The starting design was an antibody Fv set against a helical face of an HTH tetR-type domain-containing protein from Pseudomonadota.

Target sequence: MARYSPDHKEKTRNAIIEASAARMRVGGLDAVGVAGIMAECGLTHGGFYAHFASREALLVAAIERLFDKAIDGIARSQEKYGETALSRYVDFYLSPRHRDDLAIGCPIPVLAADISRAGGEVKLAFDKGLDRLADQLGQAMPQAASRSAAKKAALALLGEMAGVLGLSRAMGDQKQSAELLSGKRKALAI

Starting design: VH: EVQLQQSGTVLARPGASVKMSCEASGYTFTKYVIHWLKKRPGQGLEWIGTINPSSGYTSYNQRFKGKAKLTAVTSTSTAYMELSSLTNEDSAVYYCTREAPLLTPGRTPDYWGQGTTLTVSS VL: DIQMTQTTSSLSASLGDRVTISCRASQDIYDFLTWYQQKPDGTVKLLIYYADVLASGVPSRFSGSGSGTDYSLTISNLEQEDVANYFCQQTINDLWTFGGGTKLEIK

Predicted starting complex, target first:
């Protein structure tokens, strides 16, 4: 039997989480099935329980990974573009690319409805992830009186954008969908 | 008031290099990115690249990679562009611009330098 | 690359006139369209962003319109100080591209 290091076990666990996060971003919570994920990673179904106590534990880890990636993206943009990173984030968030390509998108519009029907640790993980994301985005909010006020403003902004993006994805009229995104960008510029 | 003061007209020979400057005043230099643009007669403006003075991050239009090098000196609030291996095609007016501030449309220049004219002739 | 085209390279108009300058994109740019004024001395000012939002300090006689691939800048009640080159820019992606410009002259 091959000898496994702690680093190998950690790498395998991370691969399972990455595959789950990728599926979750496109198809929500139901896109993450244990058998399918383990097969995608080239692992046996039974090997799953060496890494996770349950499917719920995997969902929690995947949600955390999705928010980690979103936060890292904002942090890197802030390093690259300074204080204009916020306006670039809004332009991307309310863009046809973000509307049409779920694989590159924010987890909030895809997951919010699924999470509202979920409970327990999955809902808690989403709640914590949302708080962390709002805190990171709030660091780019120049007019806030405090860090707490900035985080509240960022959360409100995320809610406004996620709602508009989600609705724009659902609309069958492509011109009306584009007008909704453009109208919201203009409203936020004022 | 926000101002971007660019260095003066440059006359150069083919094959030389030139370094031009863009001195910022009236705002916190390190908080906003600087873009550089090229304008040739009868043609539209071309975007050359971007620099964040705080982090040193640069991004270039593929057509100007190897031609242009962007730097910034925060102590003097000055951005620089060096153009190398000059040819007649580099004869143009070059602008530095500041990207618009927060909650306005990103990637929109809101303040422009007056331009630096470069003439390359043998 | 997204091509931005201003088919009219120059316009001549009288004081008080209403003029319209056109800009066309090679693909839909979803109102990510900006207008600039370049004065004869070379200075450049931002006029309009998001296709129709007036920049701070710009007179209300300037306005923007259009959507999709076709956009316009309108100047009402033309004044002598409006003698300039007007050009558009798309900002939908990081590879900025610009229209060739339309020079406005007063006869």

All structures and binding outcomes here were computed, not measured. Numbering runs sequentially along each chain. Binder residues are marked heavy or light, and unmarked residues belong to the target.

Heavy CDR-H1 and CDR-H2 met a helix end and the adjoining loop, from Glu79 to Glu83. CDR-H3 lay along the next helix, placing leucines against Leu86 and pairing heavy Glu99 with Arg88 and heavy Arg107 with Asp91. The light chain gathered aromatic rings around Asp91, Pro96 and Arg185, and offered aspartates to Lys186.

The first variant carried heavy Gly106Tyr, replacing a CDR-H3 glycine whose backbone hydrogen-bonded to Ser87 and Asp91. Against the starting design, it was predicted to bind more weakly, and the start remained the running best. No reliable pose emerged. Glycine allows tight turns and close backbone approaches, which a bulky ring may have prevented.

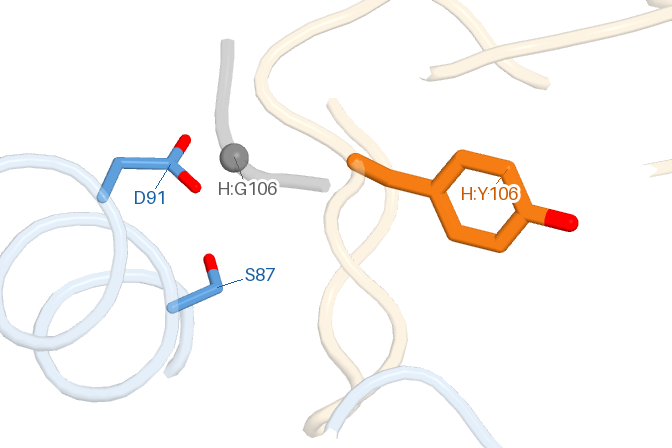
Heavy Gly106Tyr beside Ser87 and Asp91, with the old residue in gray, the new in orange and the target's residues in blue. Only one of the repeated predictions is pictured each time, with dashes for its possible hydrogen bonds; a bond that most other predictions lack is treated as absent in the text.

Heavy Ser55Lys/light Tyr50Asp changed both chains. The CDR-H2 serine had touched Glu79 and hydrogen-bonded to its backbone, while the CDR-L2 tyrosine had hydrogen-bonded to Asp91 and rested against Arg185, Lys186 and Ala189. Where these edits were made, predicted affinity slipped, and neither was kept. The variant could not be placed with confidence. Trading a well-packed ring for a negative charge near Asp91 is a plausible cause, though the lysine may also have contributed.

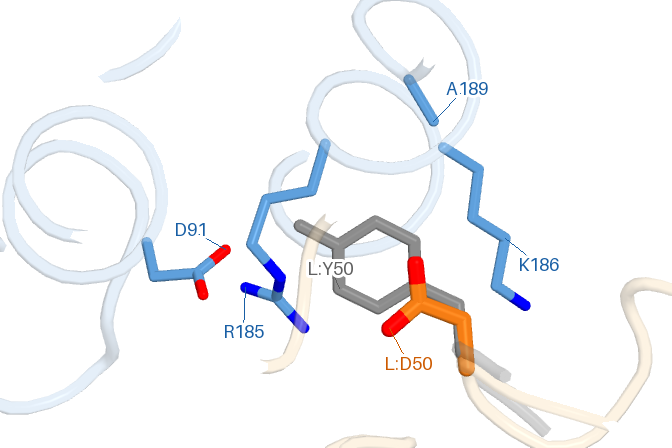
Light Tyr50Asp with Asp91, Arg185, Lys186 and Ala189.

In CDR-L1, light Asp31Tyr/Phe32Lys replaced an aspartate that hydrogen-bonded to Ser182 and formed a salt bridge with Lys186, along with a phenylalanine lying against Asp91 and Arg185. Swapped into the running best, the pair impaired modelled binding and was dropped. Its pose was uncertain, but removing an acid and adding a base probably suited the positive Arg185 and Lys186 patch poorly.

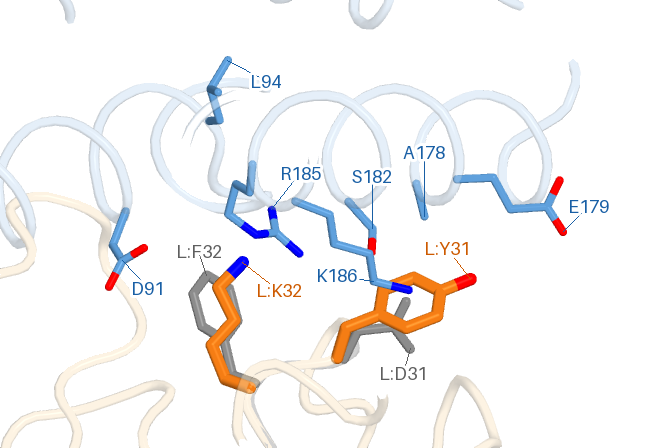
Light Asp31Tyr/Phe32Lys laid onto the earlier design's pose, near Asp91, Ser182, Arg185 and Lys186.

Heavy Thr104Asp altered a CDR-H3 residue that only grazed Ser87. Compared with the running best, this variant was predicted to bind more tightly, and it took that design's place. The aspartate itself merely brushed Ala189. Nearby, however, heavy Pro101 gained contact with Glu83 and heavy Leu103 with Ser87 and Val90, while heavy Ser55 lost its packing against Glu79. The benefit may therefore have been indirect, arising from how the loop settled.

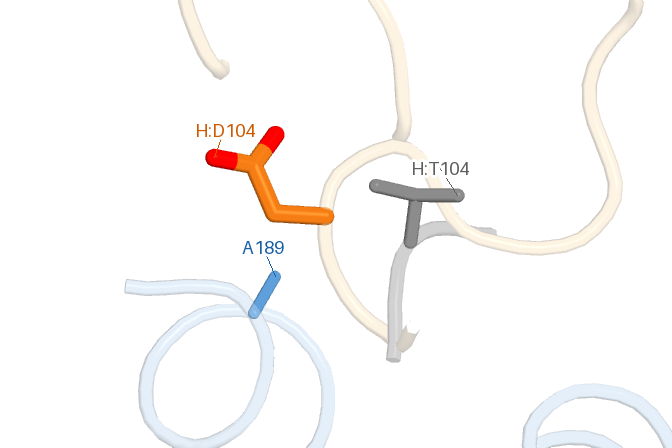
Heavy Thr104Asp with Ala189.

Light Asp52Asn removed the charge from a CDR-L2 residue that lay against Lys186 in a salt bridge. With this edit, computed affinity was roughly preserved, and the running best stayed as it was. The asparagine hydrogen-bonded to the same lysine, suggesting that a neutral polar partner was enough here.

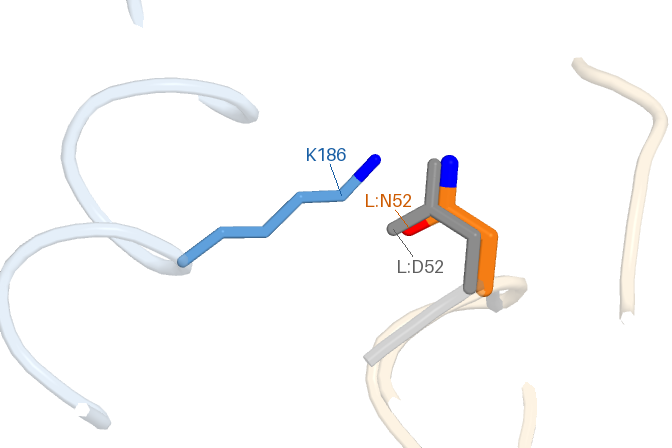
Light Asp52Asn with Lys186.

Heavy Leu103Phe/light Ile92Tyr introduced aromatic rings into CDR-H3 and CDR-L3. The leucine had nestled among Leu86, Ser87, Val90 and Leu188, whereas the isoleucine had no consistent target contact. Together, the edits boosted predicted binding, and both were carried forward. The phenylalanine kept Leu86, Val90 and Leu188 as partners but not Ser87, and the tyrosine reached Pro96. Aromatic rings often pack well against proline, so that contact may have helped, although the two effects could not be separated.

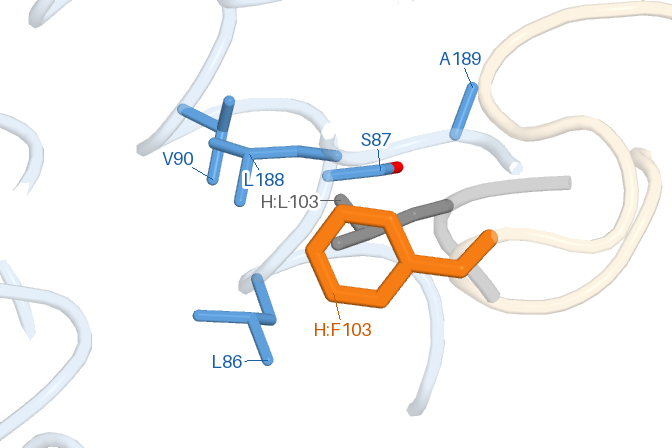
Heavy Leu103Phe among Leu86, Ser87, Val90, Leu188 and Ala189.

Heavy Arg107Gln changed a CDR-H3 residue in mixed surroundings: the arginine formed a salt bridge with Asp91 but also pressed against the like-charged Arg88. The variant and the running best were predicted to bind about equally, so arginine stayed. Glutamine hydrogen-bonded to both target residues and still lay against Arg88. These bonds, with relief from repulsion, may have offset the lost salt bridge.

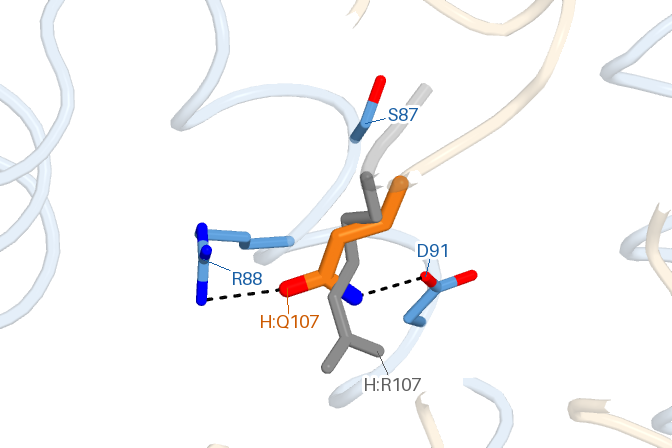
Heavy Arg107Gln with Ser87, Arg88 and Asp91.

Heavy Pro105Phe/Arg107Gln combined that same edit beside Arg88 and Asp91 with replacement of a CDR-H3 proline that had no regular partner on the target. Where both were made, modelled affinity held about level, and neither was adopted. The glutamine repeated its hydrogen bonds, and the phenylalanine found no lasting contact, consistent with its adding little in this setting.

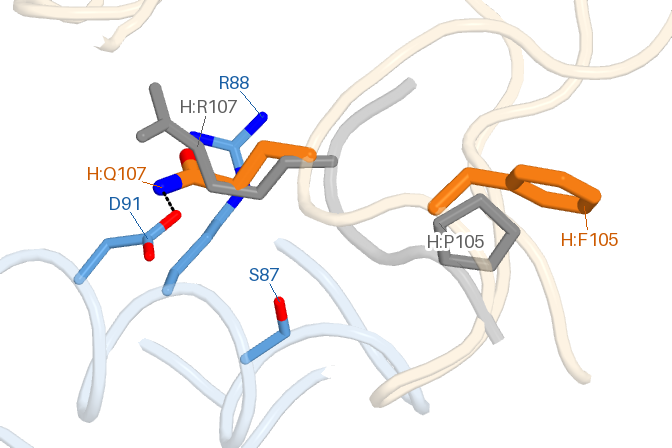
Heavy Pro105Phe/Arg107Gln with Ser87, Arg88 and Asp91.

Light Tyr30Trp enlarged a CDR-L1 residue whose ring rested on Pro96 and whose backbone hydrogen-bonded to Arg185. Put into the running best, it severely impaired predicted binding and was discarded. There was no trustworthy pose to show why. Perhaps the larger indole could not fit without displacing the backbone, since one aromatic residue cannot always stand in for another.

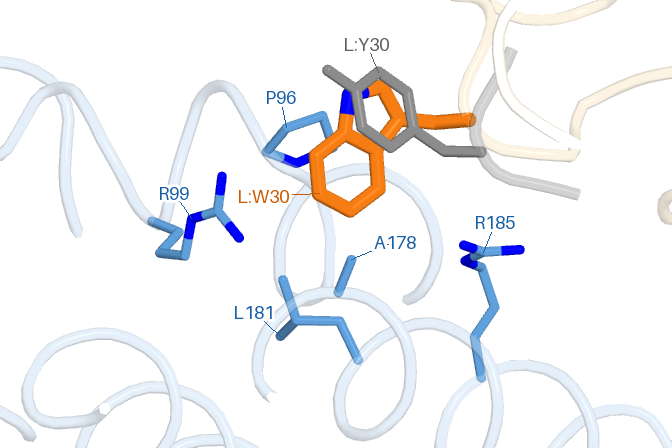
Light Tyr30Trp with Pro96, Arg99, Ala178, Leu181 and Arg185.

Heavy Leu102Gly/light Tyr92Gln replaced a CDR-H3 leucine touching Leu86, Ser87 and Pro142, and the tyrosine on Pro96. Set against the running best, the variant was expected to bind more tightly, and both edits were retained. The glycine only skimmed Glu83 and Ser87, and the glutamine had no persistent contact. Elsewhere, heavy Val33 moved from Tyr81 to Thr84, heavy Asn52 gained packing against Tyr81, and heavy Ser55 hydrogen-bonded to the Lys80 backbone. Hydrogen bonds from heavy Asn52 to the Glu79 backbone and from heavy Glu99 to Thr84 disappeared. Glycine may have let the heavy chain reseat, but these exchanges neither clearly explain the gain nor assign it to one edit.

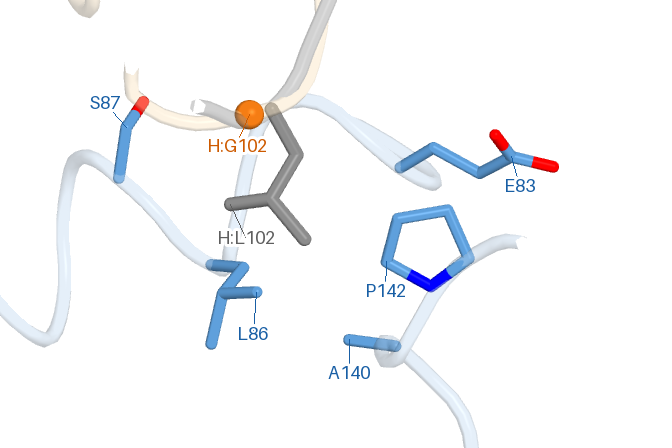
Heavy Leu102Gly with Glu83, Leu86, Ser87, Ala140 and Pro142.

Heavy Pro105Phe was then made alone, with the proline still lacking any stable target contact. With this edit, predicted affinity fell, so proline remained. This time the ring reached Leu86, Val90, Leu188 and Ala189, and heavy Lys31 gained a salt bridge with Glu83. Among the losses, heavy Phe103 left Val90 and heavy Ser55 gave up its bond to Lys80. The two phenylalanines may have competed for one hydrophobic patch, so that new contacts came at the expense of existing ones.

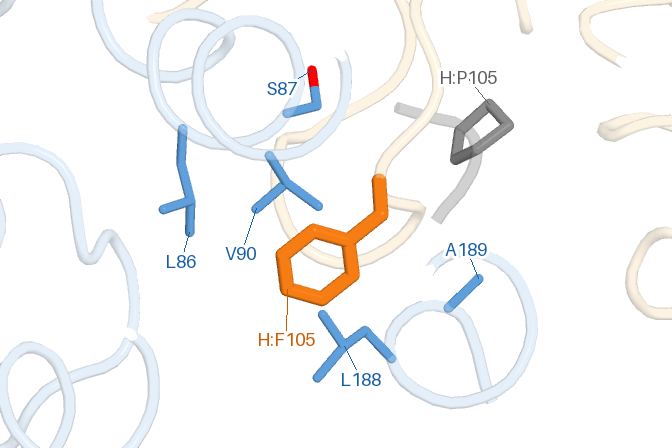
Heavy Pro105Phe, with the old binder laid onto the new pose, near Leu86, Ser87, Val90, Leu188 and Ala189.

Heavy Phe103Leu restored the original residue where the ring had been touching Leu86, Val90 and Leu188. Swapped in, it strengthened computed binding and gave a new running best. Leucine held those contacts and added Ser87, while heavy Arg107 gained packing against Ser87 and light Tyr50 against Asp91. The smaller side chain probably allowed a closer fit. The earlier gain with phenylalanine may thus have come from its companion edit, or depended on the loop as it was then.

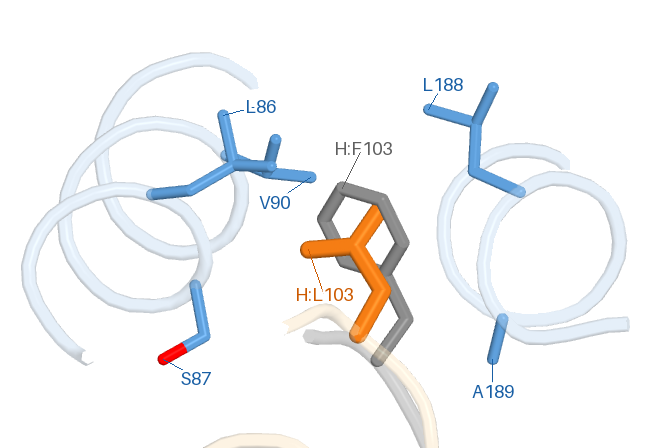
Heavy Phe103Leu among Leu86, Ser87, Val90, Leu188 and Ala189.

Light Asp31Asn/Phe32His revisited the aspartate bonded to Ser182 and Lys186 and the ring against Asp91 and Arg185. Relative to the running best, this variant was predicted to bind far more weakly and was set aside. No dependable pose was found. Both edits roughly conserved shape, which suggests that the negative charge, the nonpolar ring or both mattered.

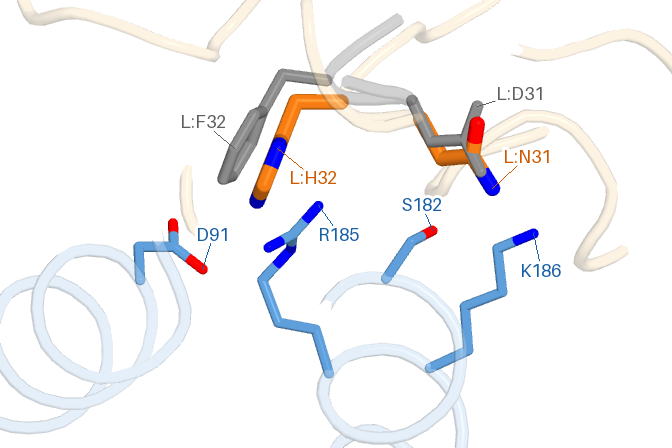
Light Asp31Asn/Phe32His laid onto the earlier design's pose, near Asp91, Ser182, Arg185 and Lys186.

Heavy Leu103Arg placed a charged side chain where leucine met Leu86, Ser87, Val90 and Leu188. Where it was made, modelled affinity declined, and leucine stayed. Arginine formed a salt bridge with Asp91 and hydrogen bonds to Ser87 and the Arg185 backbone, but it lost Leu86, and light Tyr50 lost Arg185. The polar bonds probably did not repay the lost packing and the cost of drawing a charge out of water.

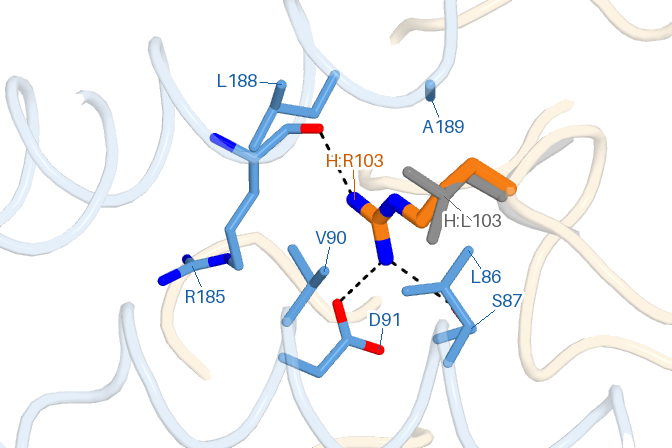
Heavy Leu103Arg with Leu86, Ser87, Val90, Asp91, Arg185 and Leu188.

Heavy Glu99Gly/Asp104Thr removed two CDR-H3 acids, the first paired with Arg88 and the second just reaching Ala189. Introduced into the running best, the edits greatly weakened predicted binding and were not kept. Glycine scarcely met Thr84, the threonine backbone hydrogen-bonded to Ser87, and several CDR-H1 and CDR-H2 contacts returned to their starting arrangement. Losing the salt bridge likely hurt, but the variant also undid an earlier favorable edit, so the cost may have been shared.

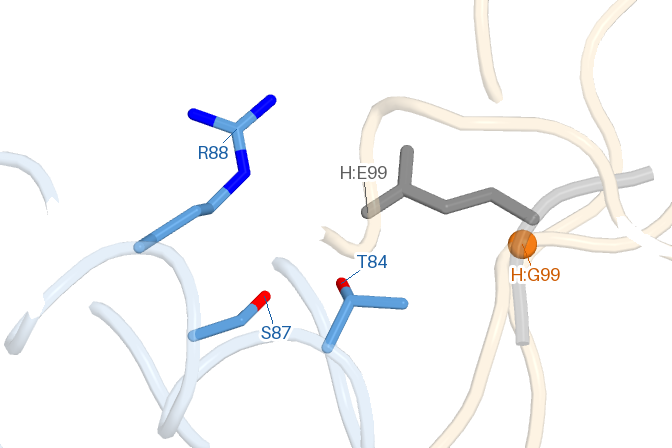
Heavy Glu99Gly with Thr84, Ser87 and Arg88.

Heavy Leu103Ile exchanged the leucine on Leu86, Ser87, Val90 and Leu188 for its isomer. Versus the running best, the variant was predicted to bind less tightly, and leucine was retained. Isoleucine kept the hydrophobic partners and added Ala189 but lost Ser87. Branching closer to the backbone may have fitted this site less well.

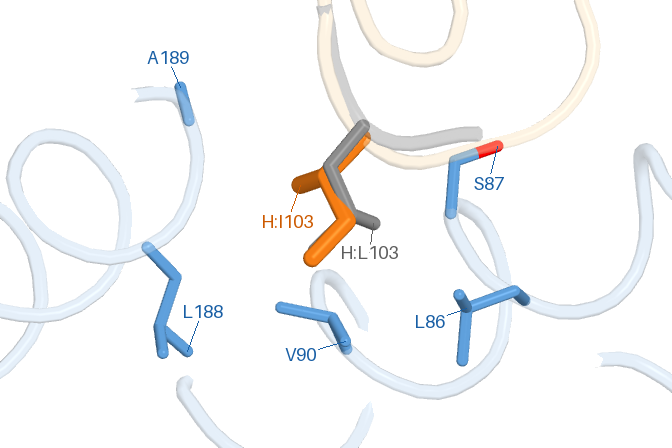
Heavy Leu103Ile among Leu86, Ser87, Val90, Leu188 and Ala189.

The best design overall was the one obtained by restoring heavy Leu103. It differed from the start by heavy Leu102Gly/heavy Thr104Asp/light Ile92Gln, had a confidently modelled interface, and was predicted to bind far better than the start.

Final design: VH: EVQLQQSGTVLARPGASVKMSCEASGYTFTKYVIHWLKKRPGQGLEWIGTINPSSGYTSYNQRFKGKAKLTAVTSTSTAYMELSSLTNEDSAVYYCTREAPGLDPGRTPDYWGQGTTLTVSS VL: DIQMTQTTSSLSASLGDRVTISCRASQDIYDFLTWYQQKPDGTVKLLIYYADVLASGVPSRFSGSGSGTDYSLTISNLEQEDVANYFCQQTQNDLWTFGGGTKLEIK

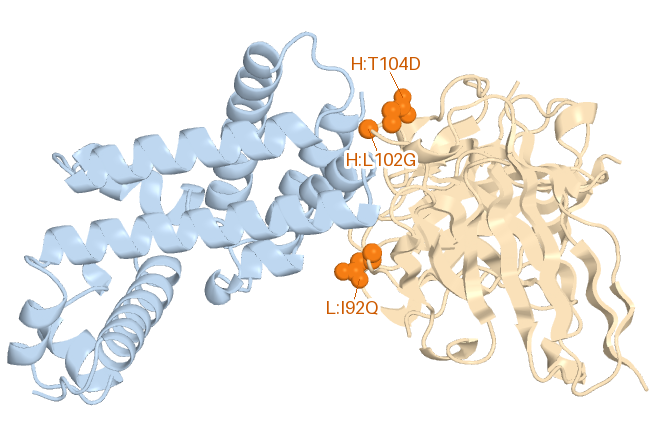
The whole final complex, with the target in pale blue, the binder in pale orange and the side chains that differ from the start as orange spheres.

For this target, the predictions favor leucine at heavy 103, against the hydrophobic patch of Leu86, Val90 and Leu188. In the final loop it was preferred to phenylalanine, isoleucine and arginine. They also favor keeping heavy Gly106 and an acid at heavy 99 facing Arg88. On the light chain, they favor light Tyr30 on Pro96, light Asp31 beside Ser182 and Lys186, and the rings of light Phe32 and light Tyr50 against Asp91 and Arg185. The evidence for heavy 99 and light 31, 32 and 50 came only from paired edits.

Heavy Asp104 was favored despite little direct contact, as was the combination of heavy Gly102 and light Gln92. Heavy 107 and light 52 tolerated neutral amides that could still hydrogen-bond. The predictions argue against extra bulk at heavy 106 or light 30, a competing ring at heavy 105, and stripping the light chain of its combined acidic and aromatic character opposite Arg185 and Lys186.